# Shaping a Nanobody Interface with Head Decoration Protein D

The target is bacteriophage lambda head decoration protein D, from Hyphomicrobiales: MSEAKKVSRRKGDDYAHPVKAAVSIGGGRLVVIDGTGFAQEGHEAAGLTVAGLAHSSVDNSKGADGAKTVSTMRGKELYRFENDVADPVTRAHLNASCYIVDSETVSSSSNTSARSEAGIVRDLDDTGVWVEFN

The starting binder is a 116-residue nanobody: QVQLQESGGGLVQAGGSLRLSCAASGNTSSIASVGWYRQAPGKEREFVAGIKKEKTIYADSVKGRFTISRDNAKNTVYLQMNSLKPEDTAVYYCAAYDYTDLNMYWGQGTQVTVSS

Co-folded model of the target and the binder:
């Protein structure tokens, strides 16, 4: 019979990430992790993963990789983004992936795989696109 | 429903200019954004320029040469196309995104032909 294991757990909604050199991250902005493992604002590029939304602004514009950290929210909630003008998310895109355009904007198009996935479109209204992070 | 009608297309020599108009009618009060798109023979439709509130966005291939603007009194969006190149030859469409039904509505297109 196996010995009992002490269970360790914590809330899964908030995470801290080392910030990429020479960047700043505005509060409430989409935060992504690149291939080097450092955080920056969401932008059009392949190979990014979503960290969540920044709790507050972080200025690492004069720092090296990891000189600052950003706390992100990435809960069970839906997060609202601006809709891309060029390739807007429409009702035809409900329950499909949407793609990162910038730190506040999502698109229905990967722009020929030049964009990383932001998450799944769960709802739309006149205020924006409601996204569930993966 | 919103209805869109493009005008201002035609034949122009390289280096010339044209101004396209996109007149909106019908239920225009819920239009969130208007964009210009183009499709050359044998190619996919591509985004050219868009306007949402006071923000403008341009495809890289037209930045510095094309300007989008809006006249709210006339419910009309314009595309000023300067320094035209043969590569700009296409059917130009305007489209509007309506936030009430969350869908896009398209005009029928206007031909722009740029001769060398």
């Amino acid at each position: 019979m196996s010995e009992a294991k002490k269970v360790s757990r914590r809330k899964g909604d908030d995470y801290a990430h080392p910030v990429k050199a020479a960047v700043s991250i505005g509060g409430g902005r989409l935060v992504v992790i690149d291939g080097t493992g450092f955080a920056q604002e969401g932008h059009e590029a392949a190979g990014l993963t979503v960290a969540g939304l920044a709790h507050s602004s972080v200025d690492n514009s004069k720092g090296a990789d990891g000189a600052k950290t950003v706390s992100t929210m990435r809960g069970k909630e839906l997060y609202r983004f601006e809709n891309d003008v060029a390739d807007p998310v429409t009702r035809a895109h409900l329950n499909a992936s949407c793609y990162i355009v910038d730190s506040e904007t999502v698109s229905s198009s990967s722009n020929t795989s030049a964009r990383s996935e932001a998450g799944i479109v769960r709802d739309l209204d006149d205020t924006g696109v409601w996204v569930e992070f993966n | 429903q919103v209805q869109l009608q493009e005008s201002g297309g035609g034949l122009v020599q390289a280096g010339g200019s044209l101004r396209l108009s996109c007149a909106a009618s019908g239920n225009t009060s819920s239009i969130a954004s208007v964009g210009w798109y183009r499709q050359a023979p044998g190619k996919e439709r591509e985004f050219v320029a868009g306007i949402k509130k006071e923000k403008t966005i341009y495809a890289d291939s037209v930045k510095g040469r094309f300007t989008i603007s809006r006249d709210n009194a006339k419910n009309t969006v314009y595309l000023q196309m300067n320094s035209l190149k043969p590569e700009d030859t296409a059917v130009y469409y305007c489209a509007a995104y309506d936030y009430t039904d969350l869908n896009m509505y398209w005009g029928q297109g206007t031909q722009v032909t740029v001769s060398s």

The site consists of a largely nonpolar target loop, including V85, A86 and P88, flanked by E82, N83 and R91, together with the nearby stretch L124 to D126. Binder CDR1 and CDR2 gather around target V85, framework residues Y37 and F47 meet target A86, and CDR3 reaches from target N83 and P88 to D126.

Numbering runs sequentially along each chain and follows no antibody scheme. All structures and outcomes here are computed predictions, not measurements. Each variant is made from, and compared with, the best design so far, called the working design.

## CDR1 and CDR2 around target V85

The K52Y/I57S variant shows far poorer predicted binding. In the starting design, binder K52 forms a salt bridge with target E82, and both K52 and I57 rest against target V85. The variant cannot be placed reliably, perhaps because it gives up a charge pair and nonpolar cover at once.

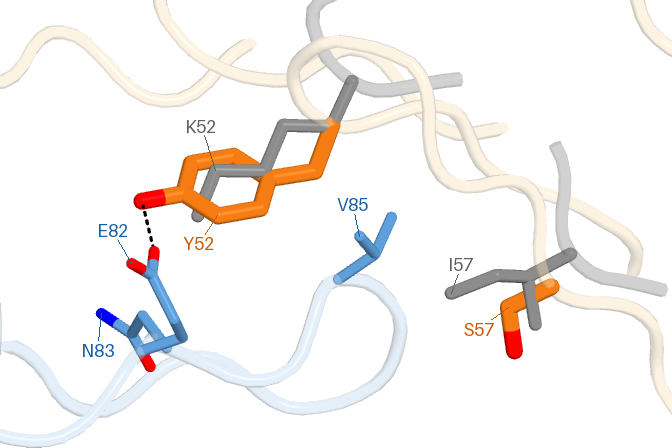
K52Y/I57S, with old side chains in gray, new ones in orange, and target E82, N83 and V85 in blue. Each close-up shows one of several predicted models, with close polar atoms joined by dashes; only those that persist from model to model count as bonds in the text.

S33N/G50R/I51L is flagged for a large drop in predicted affinity. Binder S33 lies against target V85, which G50 and I51 only graze. No dependable complex emerges. Arginine in place of glycine may crowd the loop, though any of the swaps could contribute.

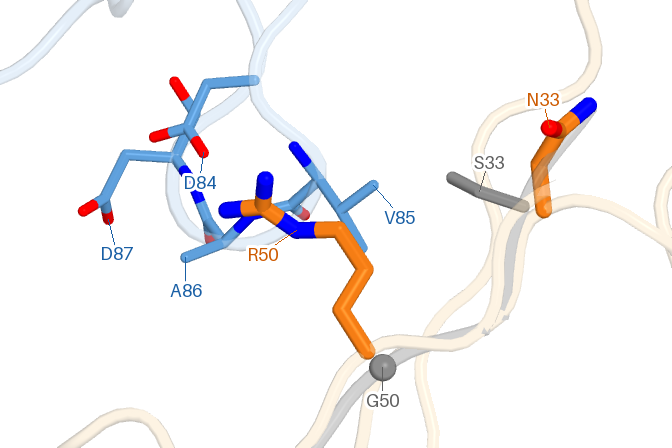
G50R and S33N laid onto the earlier design's pose, beside target D84 to D87.

## CDR3 and the flanks of the loop

The short version for D101W/L102W/M104I is likely worse binding. Binder W102 keeps leucine's backbone hydrogen bond to target R91 and its packing against R91, L124 and D125, and also reaches D126. Binder I104 adds target T90 to its P88 contact, while position 101 stays peripheral. These added contacts do not explain the decline.

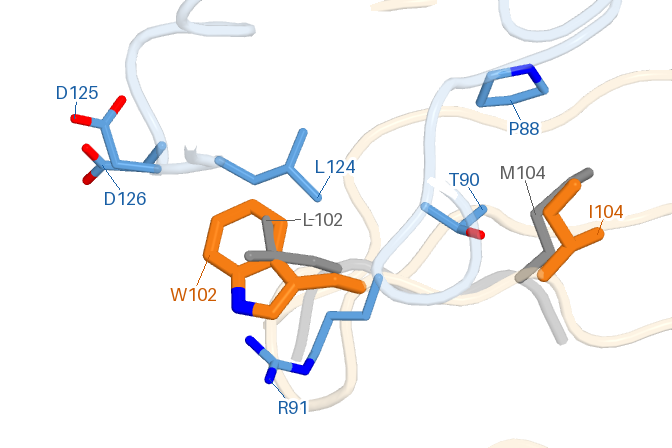
L102W and M104I with target P88, T90, R91 and L124 to D126.

According to the model, Y97F/M104P likely diminishes binding. Without its hydroxyl, binder residue 97 still meets target P88 but loses hydrogen bonds to N83 and the V89 backbone. Proline at 104 gives up methionine's contact with target P88. The binder shifts: Y99 and L102 find new partners, but Y37 loses part of its hold on target V85 and A86.

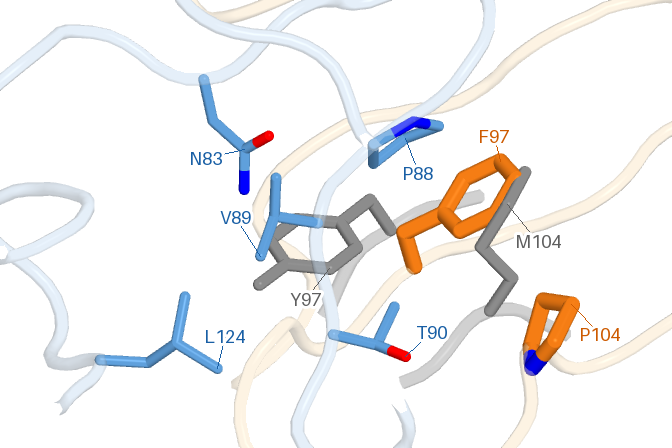
Y97F/M104P with target N83, P88, V89 and T90.

Calculations indicate that K52Y/Y99R/D101Y disfavors complex formation. Binder Y52 still covers target V85 but cannot form the salt bridge with E82. Binder R99 only brushes target D126, where tyrosine sat snugly, and Y101 remains marginal. An opposite charge nearby does not guarantee a salt bridge.

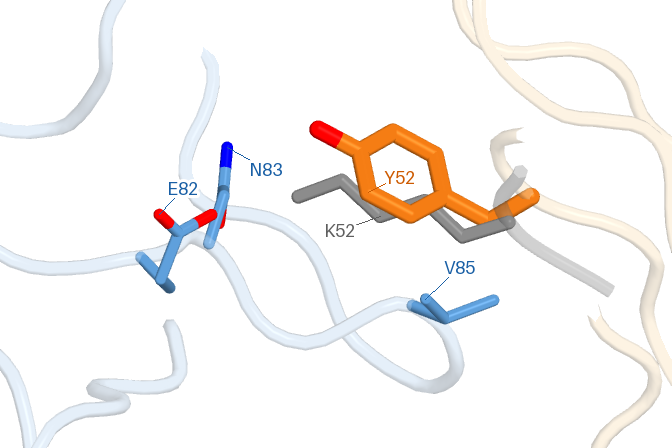
K52Y with target E82, N83 and V85.

The K52Y/Y97F/Y99L variant is expected to bind about as well as the working design, which stays unchanged. The salt bridge at binder position 52 and the hydrogen bonds at 97 disappear. However, Y52 rests on target V85, F97 on target P88 and T90, and L99 on target D126. Packing may therefore offset the polar losses in this combination.

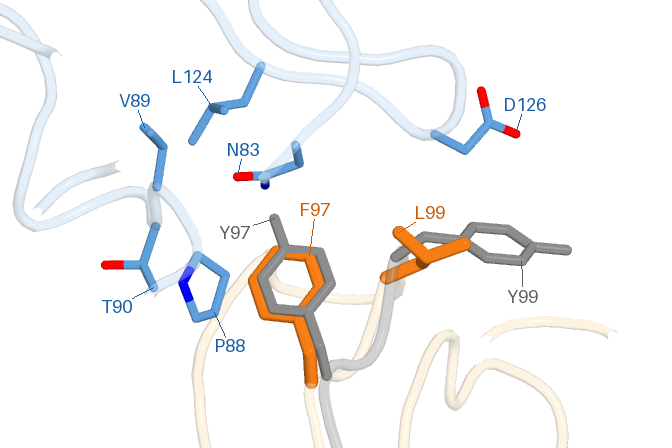
Y97F and Y99L with target N83, P88, T90 and D126.

The I51L/Y97R/Y99F variant shows much poorer computed binding, with no trustworthy placement. The most drastic swap replaces the ring lying on target P88 with a flexible, charged chain. That is a plausible cause, although it is not separated from the two milder swaps.

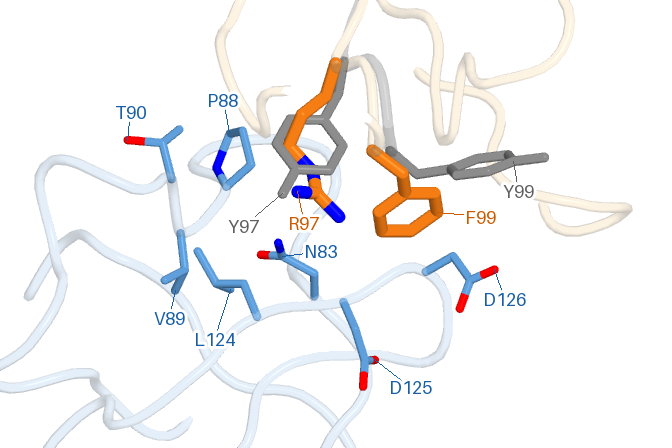
Y97R and Y99F with target N83, P88, V89 and D126.

## The charged borders of the site

S33L/K52R is flagged for sharply lower predicted affinity. Both original binder residues touch target V85, and the variant has no credible bound arrangement. Arginine preserves the charge that pairs with target E82, so the difficulty may be added bulk around the valine.

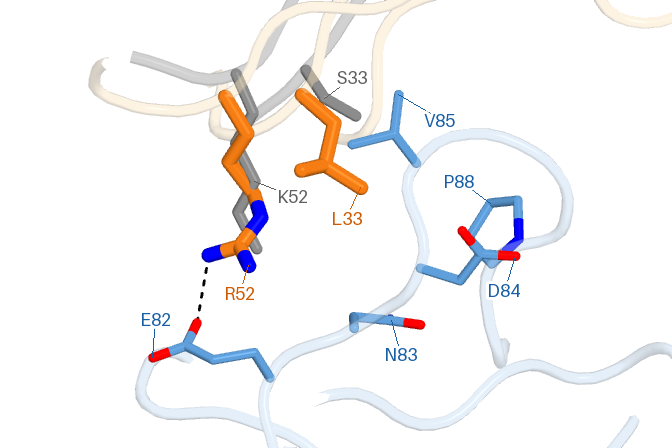
S33L/K52R with target E82, D84 and V85.

In short, L102Y/N103E likely gives better binding, and it becomes the working design. Binder Y102 retains the backbone hydrogen bond to target R91 and the packing against R91, L124 and D125. Binder residue 103 trades a glancing contact with target T90 for one with R91. Glutamate may complement that arginine's charge, and tyrosine may suit the partly polar surface, but the contacts change too little to decide.

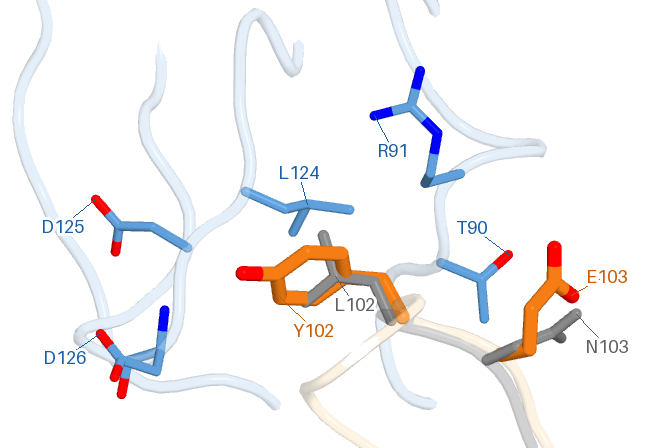
L102Y/N103E with target T90, R91 and L124 to D126.

The model suggests that I57K/D98V diminishes binding. Binder K57 exchanges isoleucine's packing on target V85 for a salt bridge with D84, but also approaches the positive target R115. Repulsion and lost packing may outweigh the new pair. Binder position 98 makes no lasting contact before or after.

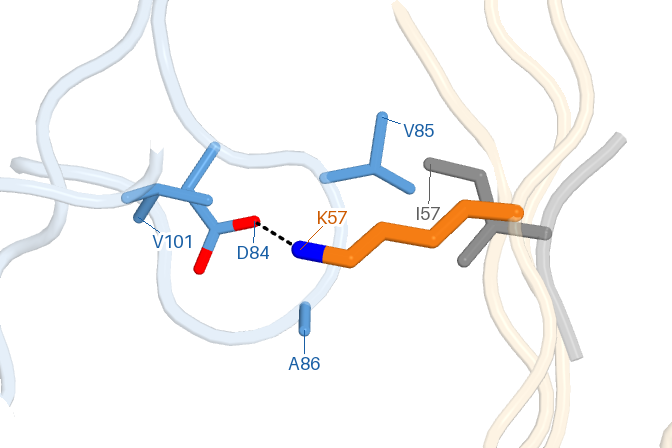
I57K with target D84, V85 and A86.

## The central loop and its neighbors

Calculations indicate that G50R/Y97L/Y102D strongly disfavors complex formation, leaving no reliable structure. The binder loses the rings that lie against target P88 and L124. Its new aspartate could also be repelled by target D125, and its arginine could crowd target V85.

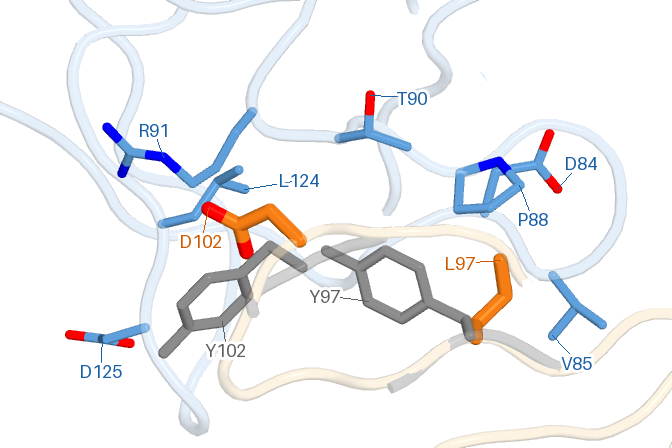
Y97L and Y102D laid onto the earlier design's pose, with target P88, R91, L124 and D125.

The Y97T/Y102K variant is expected to bind far less tightly than the working design, and its position on the target is uncertain. The same two rings are removed, this time with binder G50 intact. Threonine may be too short to span target N83 and P88, while lysine would bring positive charge toward target R91.

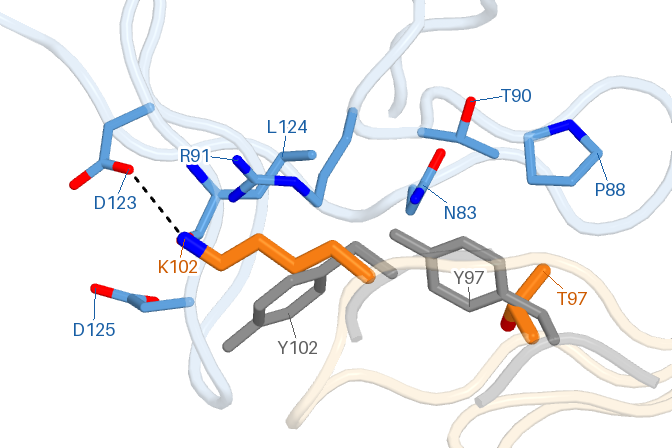
Y97T/Y102K with target N83, P88, R91 and L124.

The G50S/I57Q variant shows far poorer modelled binding and settles into no convincing complex. Both swaps put polar groups where the binder faces target V85. The valine offers them no side-chain hydrogen bonds, which may explain the loss.

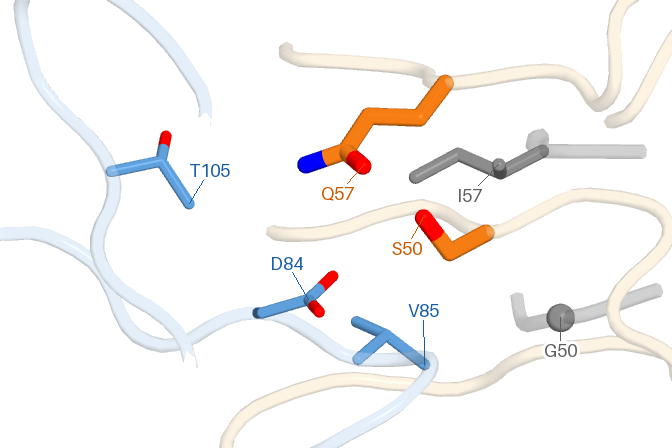
G50S/I57Q with target D84, V85 and T105.

## The edge at target D126

A32L/D98V/Y99S is flagged for higher predicted affinity, and all three swaps enter the working design. Binder L32 reaches target D126, which alanine did not, while S99 largely withdraws from it. Binder Y102 gains a hydrogen bond to that aspartate, and V98 has no stable target contact. Shrinking residue 99 may make room for L32 and Y102, but no swap is tested alone.

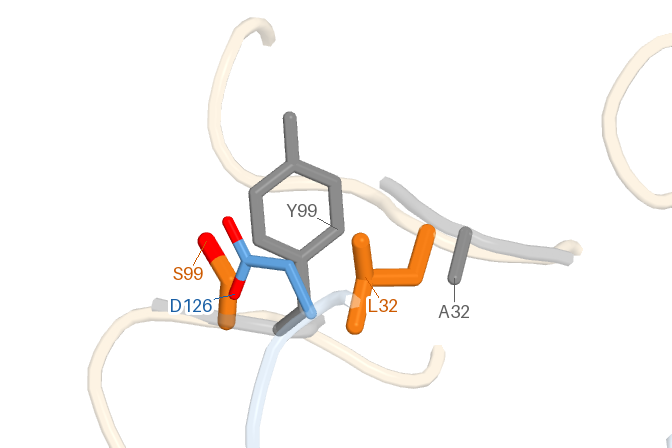
A32L and Y99S with target D126.

The short version for K52Y/Y102L/E103N is likely much worse binding. Binder Y52 keeps target V85 but loses the E82 salt bridge. Binder L102 preserves the packing and backbone pairing but lacks tyrosine's hydrogen bonds to the side chain and backbone of target D126. Binder E103, which by now hydrogen bonds to the target A92 backbone, gives way to an asparagine that merely skims target T90. These polar losses probably add up.

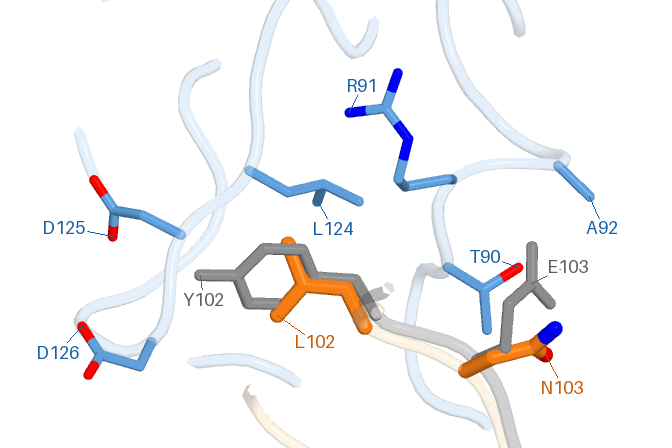
Y102L and E103N with target T90, R91, A92 and D126.

## The whole interface

The best design carries A32L/D98V/Y99S/L102Y/N103E and is predicted to bind far better than the start, with a confidently modelled interface.

Its sequence is: QVQLQESGGGLVQAGGSLRLSCAASGNTSSILSVGWYRQAPGKEREFVAGIKKEKTIYADSVKGRFTISRDNAKNTVYLQMNSLKPEDTAVYYCAAYVSTDYEMYWGQGTQVTVSS

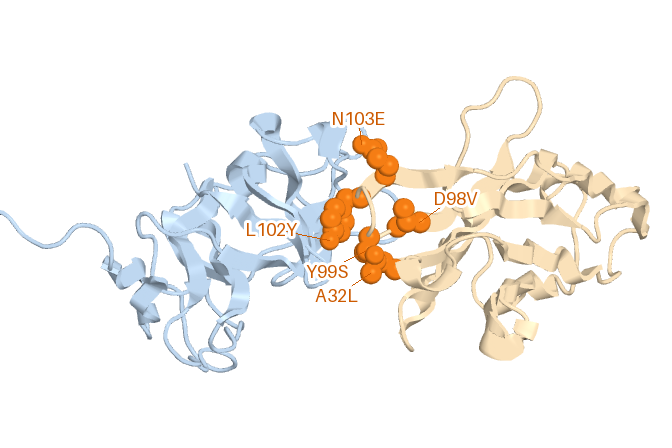
The final complex, with the target pale blue, the binder pale orange and side chains that differ from the start as orange spheres.

The predictions favor a close fit around target V85 and A86, with small binder residues at 33 and 50, nonpolar I57, and aromatic Y37 and F47, although those two are never varied. They favor an aromatic ring at binder position 97, alongside M104, over target P88. The binder's K52 salt bridge and Y97 hydrogen bonds are sensible defaults, though one combination does without both.

Along target R91, A92 and L124 to D126, the favored binder combines Y102 and E103 for hydrogen bonding with nonpolar L32 and a small residue at 99. Because the swaps come in groups, the cautions are inferences too: avoid crowding target V85, replacing binder I57 with a polar residue, removing the ring at 97, or placing a charge at 102.